# Antibody Fv variants against a Bacteroidales peptidyl-prolyl cis-trans isomerase

Target sequence: MDWHNDRTETERNLSPLDNSTCNVKYLLTNIKGDTLDSSYALTDSIFKCKPNEMITGFWIALTNMHIGDSVTTVIPYTAGYGAYGSGSVPPFSTLIFQIKLLSIPGLEK

Starting Fv, with the heavy chain (HC) and light chain (LC) each numbered sequentially: VH: QVQLQQSDAELVKPGASVKISCKASGYSFSMNYMHWVKQKPEQGLEWIGYIAPARGTTKYNEKFKGKATLTADKSSSTAYMQLNSLTSEDSAVYFCKMTHYRYWGQGTTLTVSS VL: DIVMTQSQKFMSTSLGNRVSVTCKASQNIENELAWFQQKPGQSPKTLIYSASKRHSGVPDRFTGSGSGTDFTLTINNVQSEDLAEYFCQQDLDFTWTFGGGTKLEIK

Co-folded model of the target and the binder:
């Protein structure tokens, strides 16, 4: 995982549980840099999800992040869309995700 | 741009089952949530449930547990809703909707009649 | 379940006027509220998400406001094409509930 922020500034912030509701921004590319999917195509660019309902590589990335973290992670096809792909993602695709963790609404006290 | 195309209207007998499809065109099918909604004529809307296609995780409105079964085929970007043991109370228009997009599916009219 | 209440089932107005459609949640839903429009014989279209944010292509005469439990969709300078039913919807935690709808008629 390649971090784009100073993690010493975020290390005390909340981190998602497997079933946390997370607000994120993401960009998905292949190894050539072609865009395969993006939250930036959404009206407010914010994608709401639960980590344990996402592909394995995205799930692992989120649960290793703290609020305010920005990361690029390379996900092998075995932790991505596998041998069969999905929609516009071809079979056996290595995935490159850029992820920003913005908030975890349900985890505040 | 994401588009949702639902299967054609169905006319079925009581006691039968039906499977309604919703095909997404766009990048986001496997990352997103597909929700299903029931609308009876001149009445409100009821949430049936969702499927998260990435892992096939489903969540149902308690009223529809046992009535509806949600599935997805990631390779074809198509979500399915099966409705079982049909009665006249199941006659409605059924919509699919992806979270974060403006447009709903065009709706599938189900008529349950003897 | 979070109950969404639209107390006005019908509203009538004239072209160019300003109207407000209200929606009340039975508990705090923060800003996780959407408004959608359904014209007769058509499928719904979402207008507003996150209580106040317009989808692309929605005219700026549609504005959403409120947070917590009380929400308002305001339509300024009402046009003839605004003849529709308007619904609120909450999405606090992926389980949706809907208001009963408000039918807007134009004299």
């Amino acid at each position: 995982m390649d971090w784009h922020n100073d993690r010493t500034e975020t290390e005390r912030n909340l981190s998602p549980l497997d079933n946390s509701t997370c607000n994120v921004k993401y960009l998905l590319t292949n190894i050539k840099g072609d865009t395969l999917d993006s939250s930036y195509a959404l009206t407010d660019s914010i994608f709401k999800c639960k980590p344990n309902e996402m592909i394995t590589g995205f799930w692992i990335a989120l649960t290793n992040m703290h609020i305010g973290d920005s990361v690029t992670t390379v996900i092998p096809y075995t932790a991505g869309y596998g041998a069969y792909g999905s929609g516009s993602v071809p079979p056996f695709s290595t995935l490159i995700f850029q992820i920003k963790l913005l908030s975890i609404p349900g985890l505040e006290k | 741009q994401v588009q949702l195309q639902q299967s054609d209207a169905e006319l079925v007998k009581p006691g039968a089952s039906v499977k309604i499809s919703c095909k997404a065109s766009g990048y986001s099918f496997s990352m997103n949530y597909m929700h299903w909604v029931k609308q009876k004529p001149e009445q409100g809307l009821e949430w049936i449930g969702y499927i998260a296609p990435a892992r096939g995780t489903t969540k149902y409105n308690e009223k529809f547990k046992g009535k509806a079964t949600l599935t997805a085929d990631k390779s074809s970007s198509t979500a399915y809703m099966q409705l079982n043991s049909l009665t006249s109370e199941d006659s409605a228009v059924y919509f699919c909707k992806m979270t974060h997009y403006r447009y709903w599916g065009q709706g599938t009219t189900l008529t349950v009649s003897s | 379940d979070i109950v969404m209440t639209q107390s006005q089932k019908f509203m009538s107005t004239s072209l160019g006027n300003r109207v407000s459609v209200t929606c009340k949640a039975s508990q705090n839903i923060e800003n996780e509220l959407a408004w959608f429009q359904q014209k007769p014989g058509q499928s719904p279209k979402t207008l507003i998400y996150s209580a106040s944010k317009r989808h692309s292509g929605v005219p700026d005469r549609f504005t959403g406001s409120g947070s917590g439990t009380d929400f308002t969709l305001t339509i300024n300078n009402v046009q003839s094409e605004d003849l529709a039913e308007y619904f609120c919807q909450q999405d606090l935690d992926f389980t949706w509930t809907f208001g009963g709808g408000t039918k807007l008629e134009i004299k």

All structures and binding effects described here were computed, not measured.

## 1. HC N32D

HC N32, in CDR-H1, only grazed target F47. The N32D variant was predicted to gain affinity over the starting design, and it became the current lead.

The aspartate rested more fully against F47. Elsewhere, HC H100 reached target K48, LC K53 met target D44, and the LC S56 backbone formed a hydrogen bond with target T43. A carboxylate is not an obvious partner for a phenyl ring, so the benefit may have come indirectly, from a better seating of the surrounding loops.

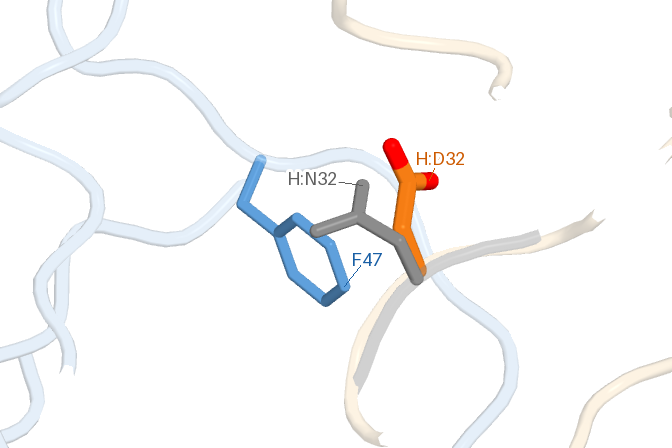
HC N32D beside target F47, with the old side chain in gray, the new one in orange and target residues in blue. Here and below, any dashes link polar atoms that lie close in one sampled model; the text counts only contacts that most of the models share.

## 2. LC Y49F

The framework residue LC Y49 lay against target T43 and D44 and made hydrogen bonds to D44, including one to its backbone. As I read the prediction, Y49F was a non-event for binding, and the current lead stayed in place.

Phenylalanine kept both ring contacts but gave up the hydrogen bonds. The LC S56 bond to target T43 also disappeared, while HC Y27 picked up target L36. The hydroxyl appeared dispensable, perhaps because water could satisfy this target loop equally well.

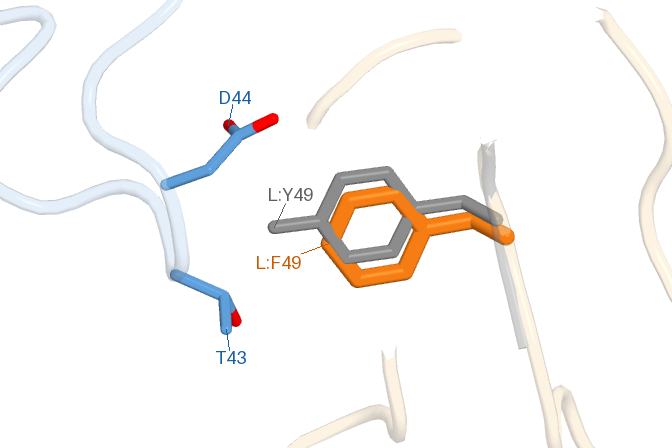
LC Y49F with target T43 and D44.

## 3. LC D91N

LC D91, in CDR-L3, held target K48 through a salt bridge and a backbone hydrogen bond. Predicted affinity for the D91N variant stayed about the same, and the mutation was not kept.

Asparagine retained the backbone bond and lost the salt bridge. Several LC contacts with target T43 and D44 also fell away. LC E32 had paired with the same lysine in the starting design, which may explain why one acid could be spared.

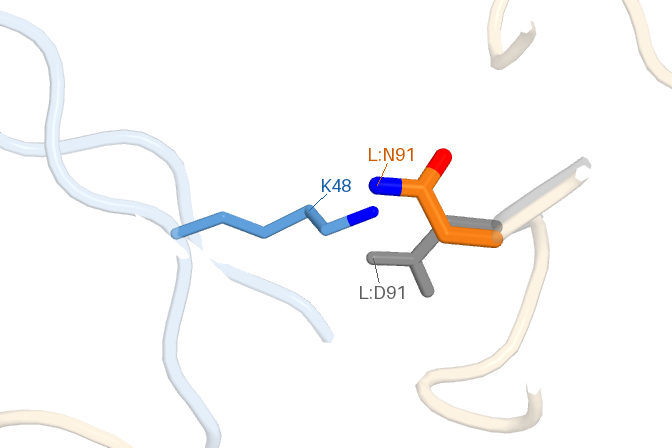
LC D91N with target K48.

## 4. HC S28N and HC Y101F

HC S28, in CDR-H1, was hydrogen-bonded to target D37, and HC Y101, in CDR-H3, leaned on target L42. Modelled binding after S28N and Y101F remained comparable to that of the current lead, so neither was carried forward.

N28 bonded to target D37, Y81 and S86, and F101 still covered L42. However, HC D32 lost target F47, and HC K74 lost its hold on target S86 and G87. The larger polar network may simply have traded one set of contacts for another.

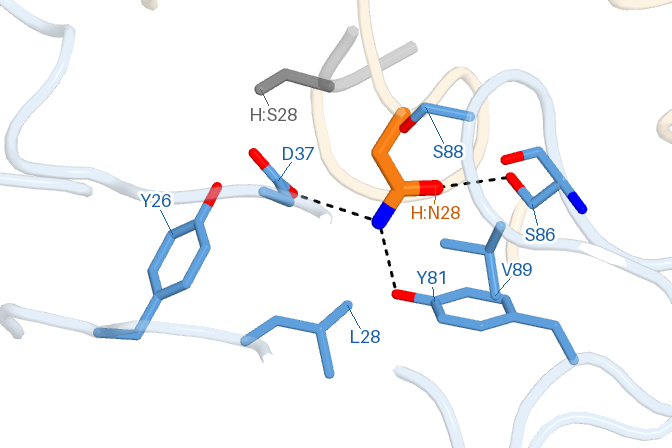
HC S28N among target residues including D37, Y81 and S86.

## 5. HC Y27F and HC S30R

In CDR-H1, HC Y27 sat against target D37, while HC S30 touched target Y81 and hydrogen-bonded to target S86. By the prediction, Y27F and S30R likely made the binder neither tighter nor looser than the current lead, which was retained.

F27 stayed on D37. R30 reached much farther than serine, forming a salt bridge with D37, bonding to target S88 and the backbones of target L36 and S86, and lying along target Y81 and V89. The cost of ordering and desolvating a long, charged side chain may have cancelled what those contacts offered.

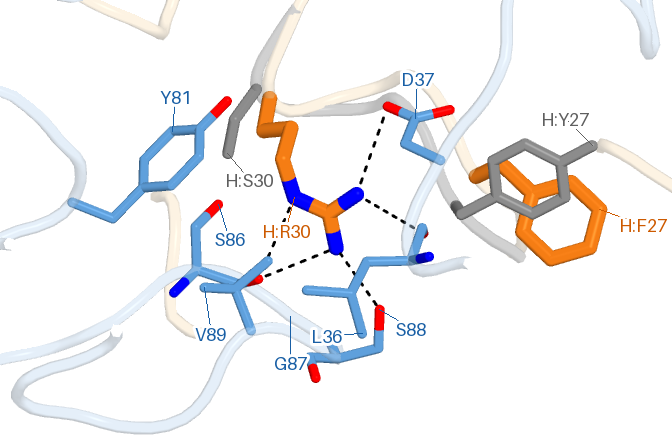
HC S30R and Y27F near target L36, D37, Y81, S86, S88 and V89.

## 6. HC R55Y and LC S56R

HC R55, in CDR-H2, stretched across target E53, M54 and W59 and hydrogen-bonded to target T56. LC S56, in CDR-L2, bonded through its backbone to target T43. What R55Y and S56R did to predicted binding was reduce it sharply, and the variant was dropped.

The complex could not be modelled with confidence, so no new contacts could be assigned. R55Y seemed the likelier cause, because it replaced a side chain with extensive contacts, but the paired mutations left that unproven.

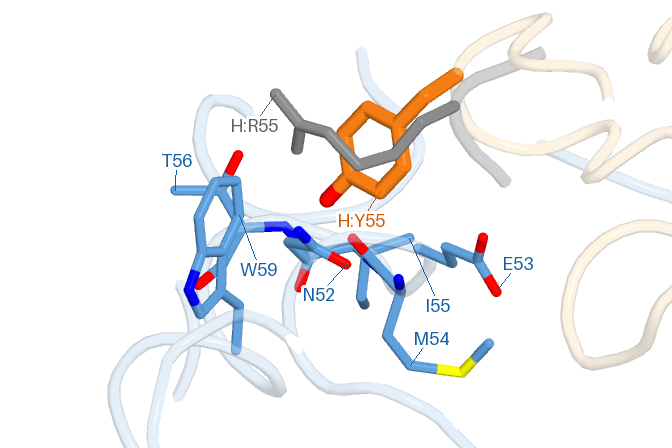
HC R55Y, with the variant laid onto the earlier design's pose, near target E53, M54, T56 and W59.

## 7. HC D32N and LC R54N

HC D32 rested on target F47, whereas LC R54, in CDR-L2, only brushed target T43. The D32N and R54N variant was predicted to lose affinity relative to the current lead and was set aside.

N32 made only glancing contact with target L42 and F47, and N54 had no stable partner. LC K53 lost its salt bridge to target D44, and LC S56 lost its bond to T43. This largely reversed the changes seen in variant 1, consistent with a preference for aspartate at HC 32, although R54N may have contributed.

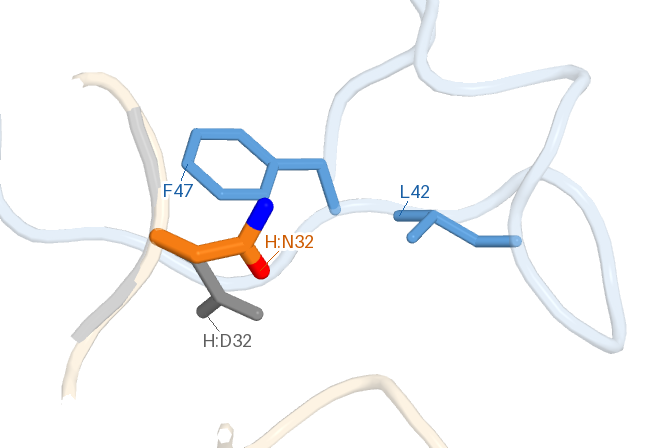
HC D32N with target L42 and F47.

## 8. HC Y27S and HC S30T

HC Y27 lay against target D37, and HC S30 contacted target Y81 while bonding to target S86. The way I read the prediction, Y27S with S30T was a gain for binding. This variant became the current lead, carrying both mutations along with N32D.

S27 formed a hydrogen bond to the backbone of target L36, and T30 preserved both of the serine's interactions. The backbones of the framework residues HC K74 and S75 gained bonds to target S86 and G87, respectively, while LC D93 lost one to target T21. Removing the bulky ring and adding a β-branched residue may have let the HC settle against the target loop, but neither mutation was tested alone.

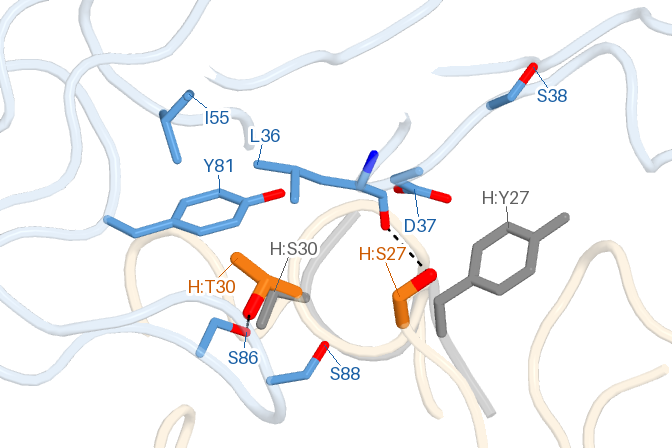
HC S30T and Y27S near target L36, D37, Y81 and S86.

## 9. HC D32F and HC R55L

HC D32 contacted target F47, and HC R55 spanned target E53, M54, T56 and W59. Predicted affinity for the D32F and R55L variant went down steeply, leaving the current lead unchanged.

The binder shifted on the target. F32 scarcely reached F47, L55 kept only E53, and the hydrogen bonds from HC S27, S28 and T30 were lost. New LC contacts with target N23, P105 and G106 evidently did not compensate. Both mutations replaced a charge with a hydrophobic group, and either could have unseated the HC.

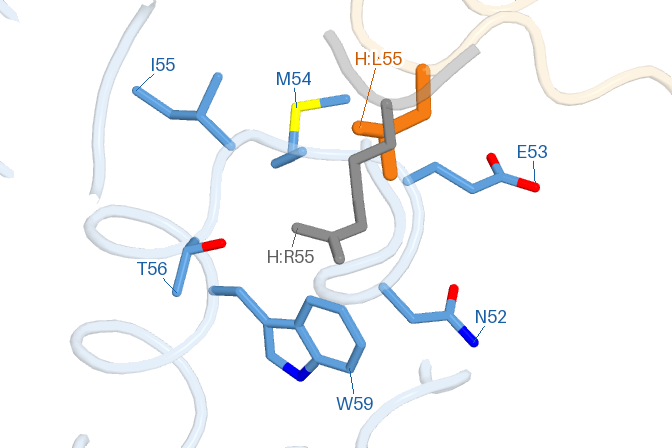
HC R55L near target E53, M54, T56 and W59.

## 10. HC Y101F and LC F94Y

HC Y101 leaned on target L42, and LC F94, in CDR-L3, covered target T21, K48, C49 and K50. Computed binding after Y101F and F94Y deteriorated relative to the current lead, and both were discarded.

F101 kept its L42 contact. Y94 gained a hydrogen bond to the C49 backbone but left T21, and LC D91 lost its salt bridge to K48. Y101F had been tolerated alongside S28N in variant 4, so suspicion fell on F94Y without being confirmed. Satisfying the new hydroxyl may have pulled the ring out of position.

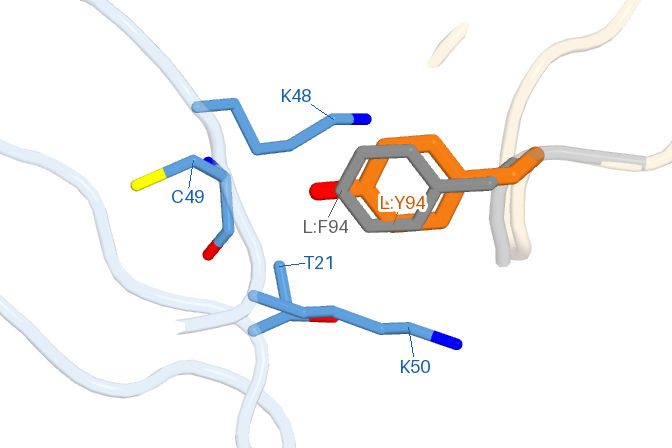
LC F94Y with target T21, K48, C49 and K50.

## 11. HC D32Q

HC D32 sat against the ring of target F47. According to the model, D32Q likely made the binder looser than the current lead, and aspartate was retained.

Glutamine also touched F47, and nothing else changed noticeably, so the contacts did not explain the loss. With asparagine also disfavored here, the position seemed to prefer a short, negatively charged side chain to a neutral amide.

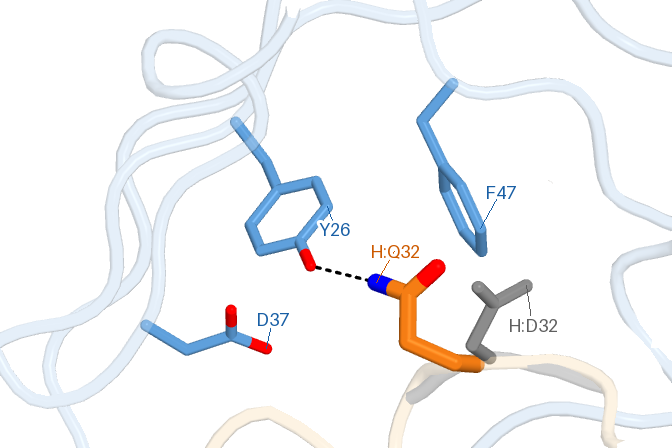
HC D32Q near target Y26, D37 and F47.

## 12. HC R55H

HC R55 ran along target E53, M54 and W59 and donated a hydrogen bond to target T56. What R55H did to predicted binding was reduce it severely, and the current lead stood.

Histidine still touched W59 and bonded to the M54 backbone, but it lost E53 and T56. HC D32 also left target F47, and HC K74 and S75 lost contacts with target S86 and G87. This single mutation showed that the position mattered in its own right. Arginine probably supplied a combination of reach, hydrogen bonding and positive charge near E53 that histidine, leucine and tyrosine could not match.

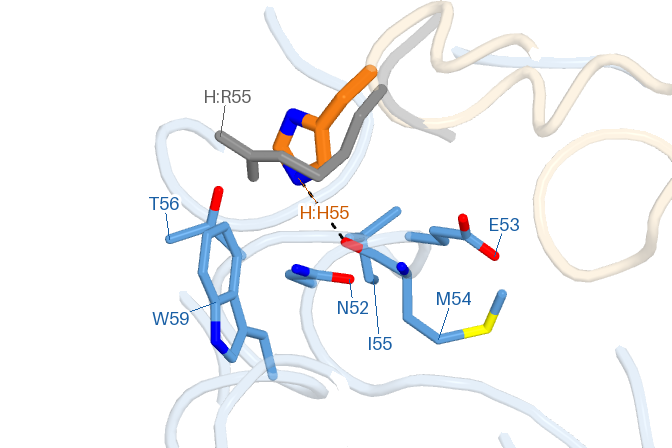
HC R55H near target E53, M54, T56 and W59.

## 13. HC D32Y and HC Y50F

HC D32 touched target F47, while HC Y50, in CDR-H2, both lay against and hydrogen-bonded to target E53. The D32Y and Y50F variant was predicted to lose a great deal of affinity, so it did not replace the current lead.

Y32 kept F47 and bonded to target Y26 and D37, but its neighbor HC M31 lost Y26, and HC K74 lost target S86. F50 stayed beside E53 without the hydrogen bond. Crowding in CDR-H1 and the removal of a donor from the glutamate were both plausible causes.

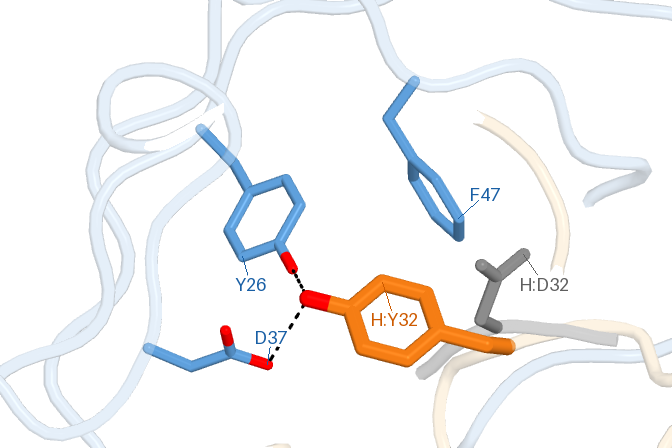
HC D32Y with target Y26, D37 and F47.

## 14. HC Y33S and LC D93S

HC Y33, in CDR-H1, lay over target C49, E53 and M54 and bonded to E53 and the backbone of target K50. LC D93, in CDR-L3, formed a salt bridge with K50. On my reading of the prediction, Y33S with D93S was a loss for binding, and the current lead was kept.

S33 hardly reached E53, and S93 only skimmed target T21 and K50. Small gains by other HC residues at E53 and M54 came with losses at target L36, F47 and I55. Both serines were probably too short to replace the original interactions, though their separate costs remained unknown.

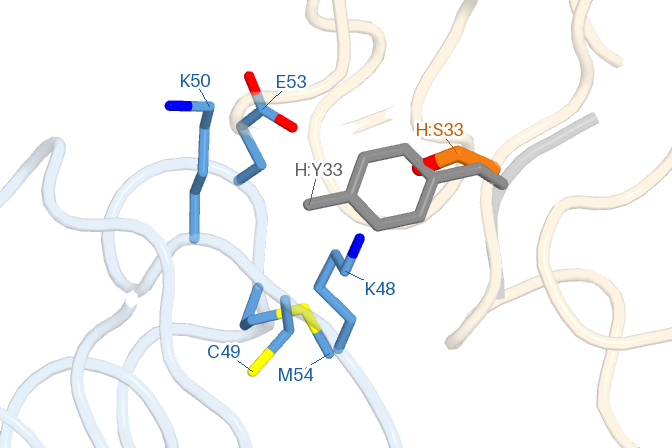
HC Y33S near target C49, K50, E53 and M54.

## 15. HC T30L and HC D32W

HC T30 touched target Y81 and hydrogen-bonded to target S86, and HC D32 rested on target F47. Predicted affinity for the T30L and D32W variant fell far below that of the current lead, and it was not pursued.

L30 contacted Y81 and S86 but could not form the side-chain hydrogen bond. W32 reached target L42 and F47 and bonded to target Y26. Meanwhile, HC K74 and S75 lost their backbone pairing with target G87. The added bulk may have pushed the framework away from that loop. Every variant with an aromatic at HC 32 fared much worse, but each also carried another mutation.

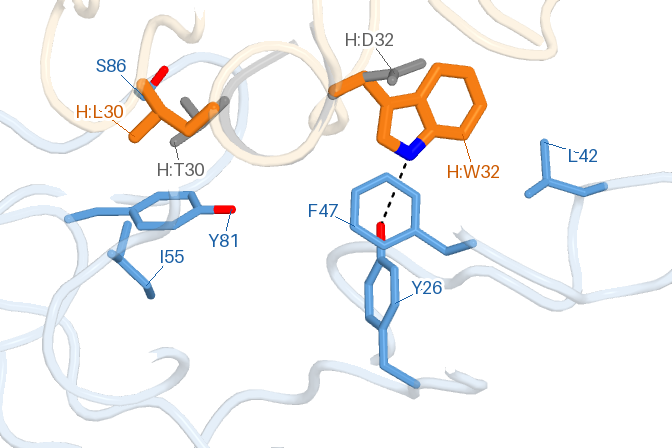
HC T30L and D32W among target Y26, L42, F47, Y81 and S86.

## 16. LC F94I

LC F94 covered target T21, K48, C49 and K50. Modelled binding after F94I deteriorated compared with the current lead, and phenylalanine was retained.

Isoleucine touched the same residues, but the HC contacts rearranged. HC S27 lost target L36, HC D32 lost target F47 and HC A54 lost target I55, against a few gains elsewhere. The local contacts did not account for the result. Taken with F94Y, it suggested that a flat, wholly nonpolar ring best fitted this patch.

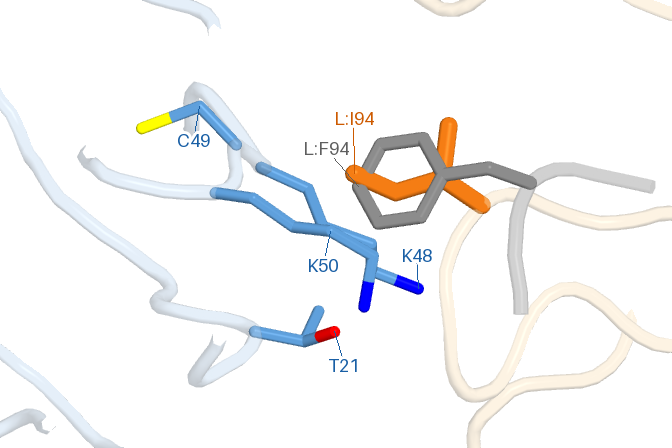
LC F94I with target T21, K48, C49 and K50.

## The best design and what the target favored

The best design overall was variant 8, which combined HC Y27S, S30T and N32D. It was predicted to bind far better than the starting Fv, and its interface was modelled with confidence.

Final sequence: VH: QVQLQQSDAELVKPGASVKISCKASGSSFTMDYMHWVKQKPEQGLEWIGYIAPARGTTKYNEKFKGKATLTADKSSSTAYMQLNSLTSEDSAVYFCKMTHYRYWGQGTTLTVSS VL: DIVMTQSQKFMSTSLGNRVSVTCKASQNIENELAWFQQKPGQSPKTLIYSASKRHSGVPDRFTGSGSGTDFTLTINNVQSEDLAEYFCQQDLDFTWTFGGGTKLEIK

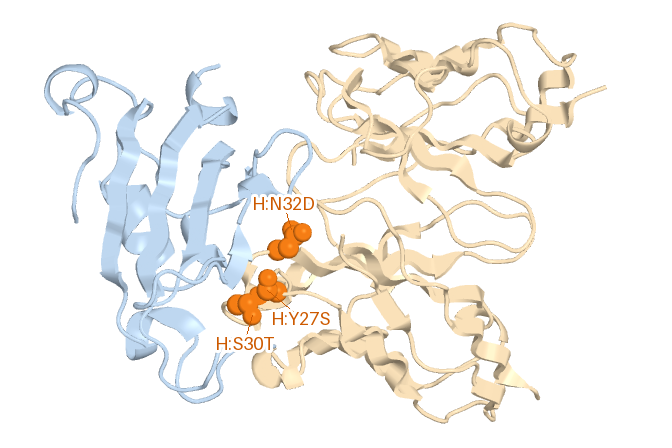
The whole final complex, with the target in pale blue, the binder in pale orange and the side chains that differ from the start as orange spheres.

The predictions favored a compact CDR-H1 around HC M31, which was never mutated and nestled among target Y26, F47, F58 and F97. Beside it, aspartate was preferred at HC 32. Small hydroxyl-bearing residues at HC 27, 28 and 30 bonded to target L36, D37 and S86, with the framework backbone at HC 74 and 75 close against target S86 and G87.

At the target surface formed by E53, M54, T56 and W59, the predictions favored arginine at HC 55, where every variant with a replacement did much worse. The tyrosines at HC 33 and 50 supplied ring contacts and hydrogen bonds to E53 and looked worth keeping, although they were only tested in paired mutations. Along target K48 to K50, phenylalanine was preferred at LC 94. The acids at LC 32, 91 and 93 paired with the two lysines, though the charge at LC 91 was dispensable, as was the hydroxyl of LC Y49.

The predictions argued against amides or aromatics at HC 32, any loss of HC R55, and reshaping LC F94. Extra hydrogen bonds from longer side chains at HC 28 or 30 brought no predicted gain in the pairs tested, so the fit of the whole loop appeared to matter more than added contacts at one position.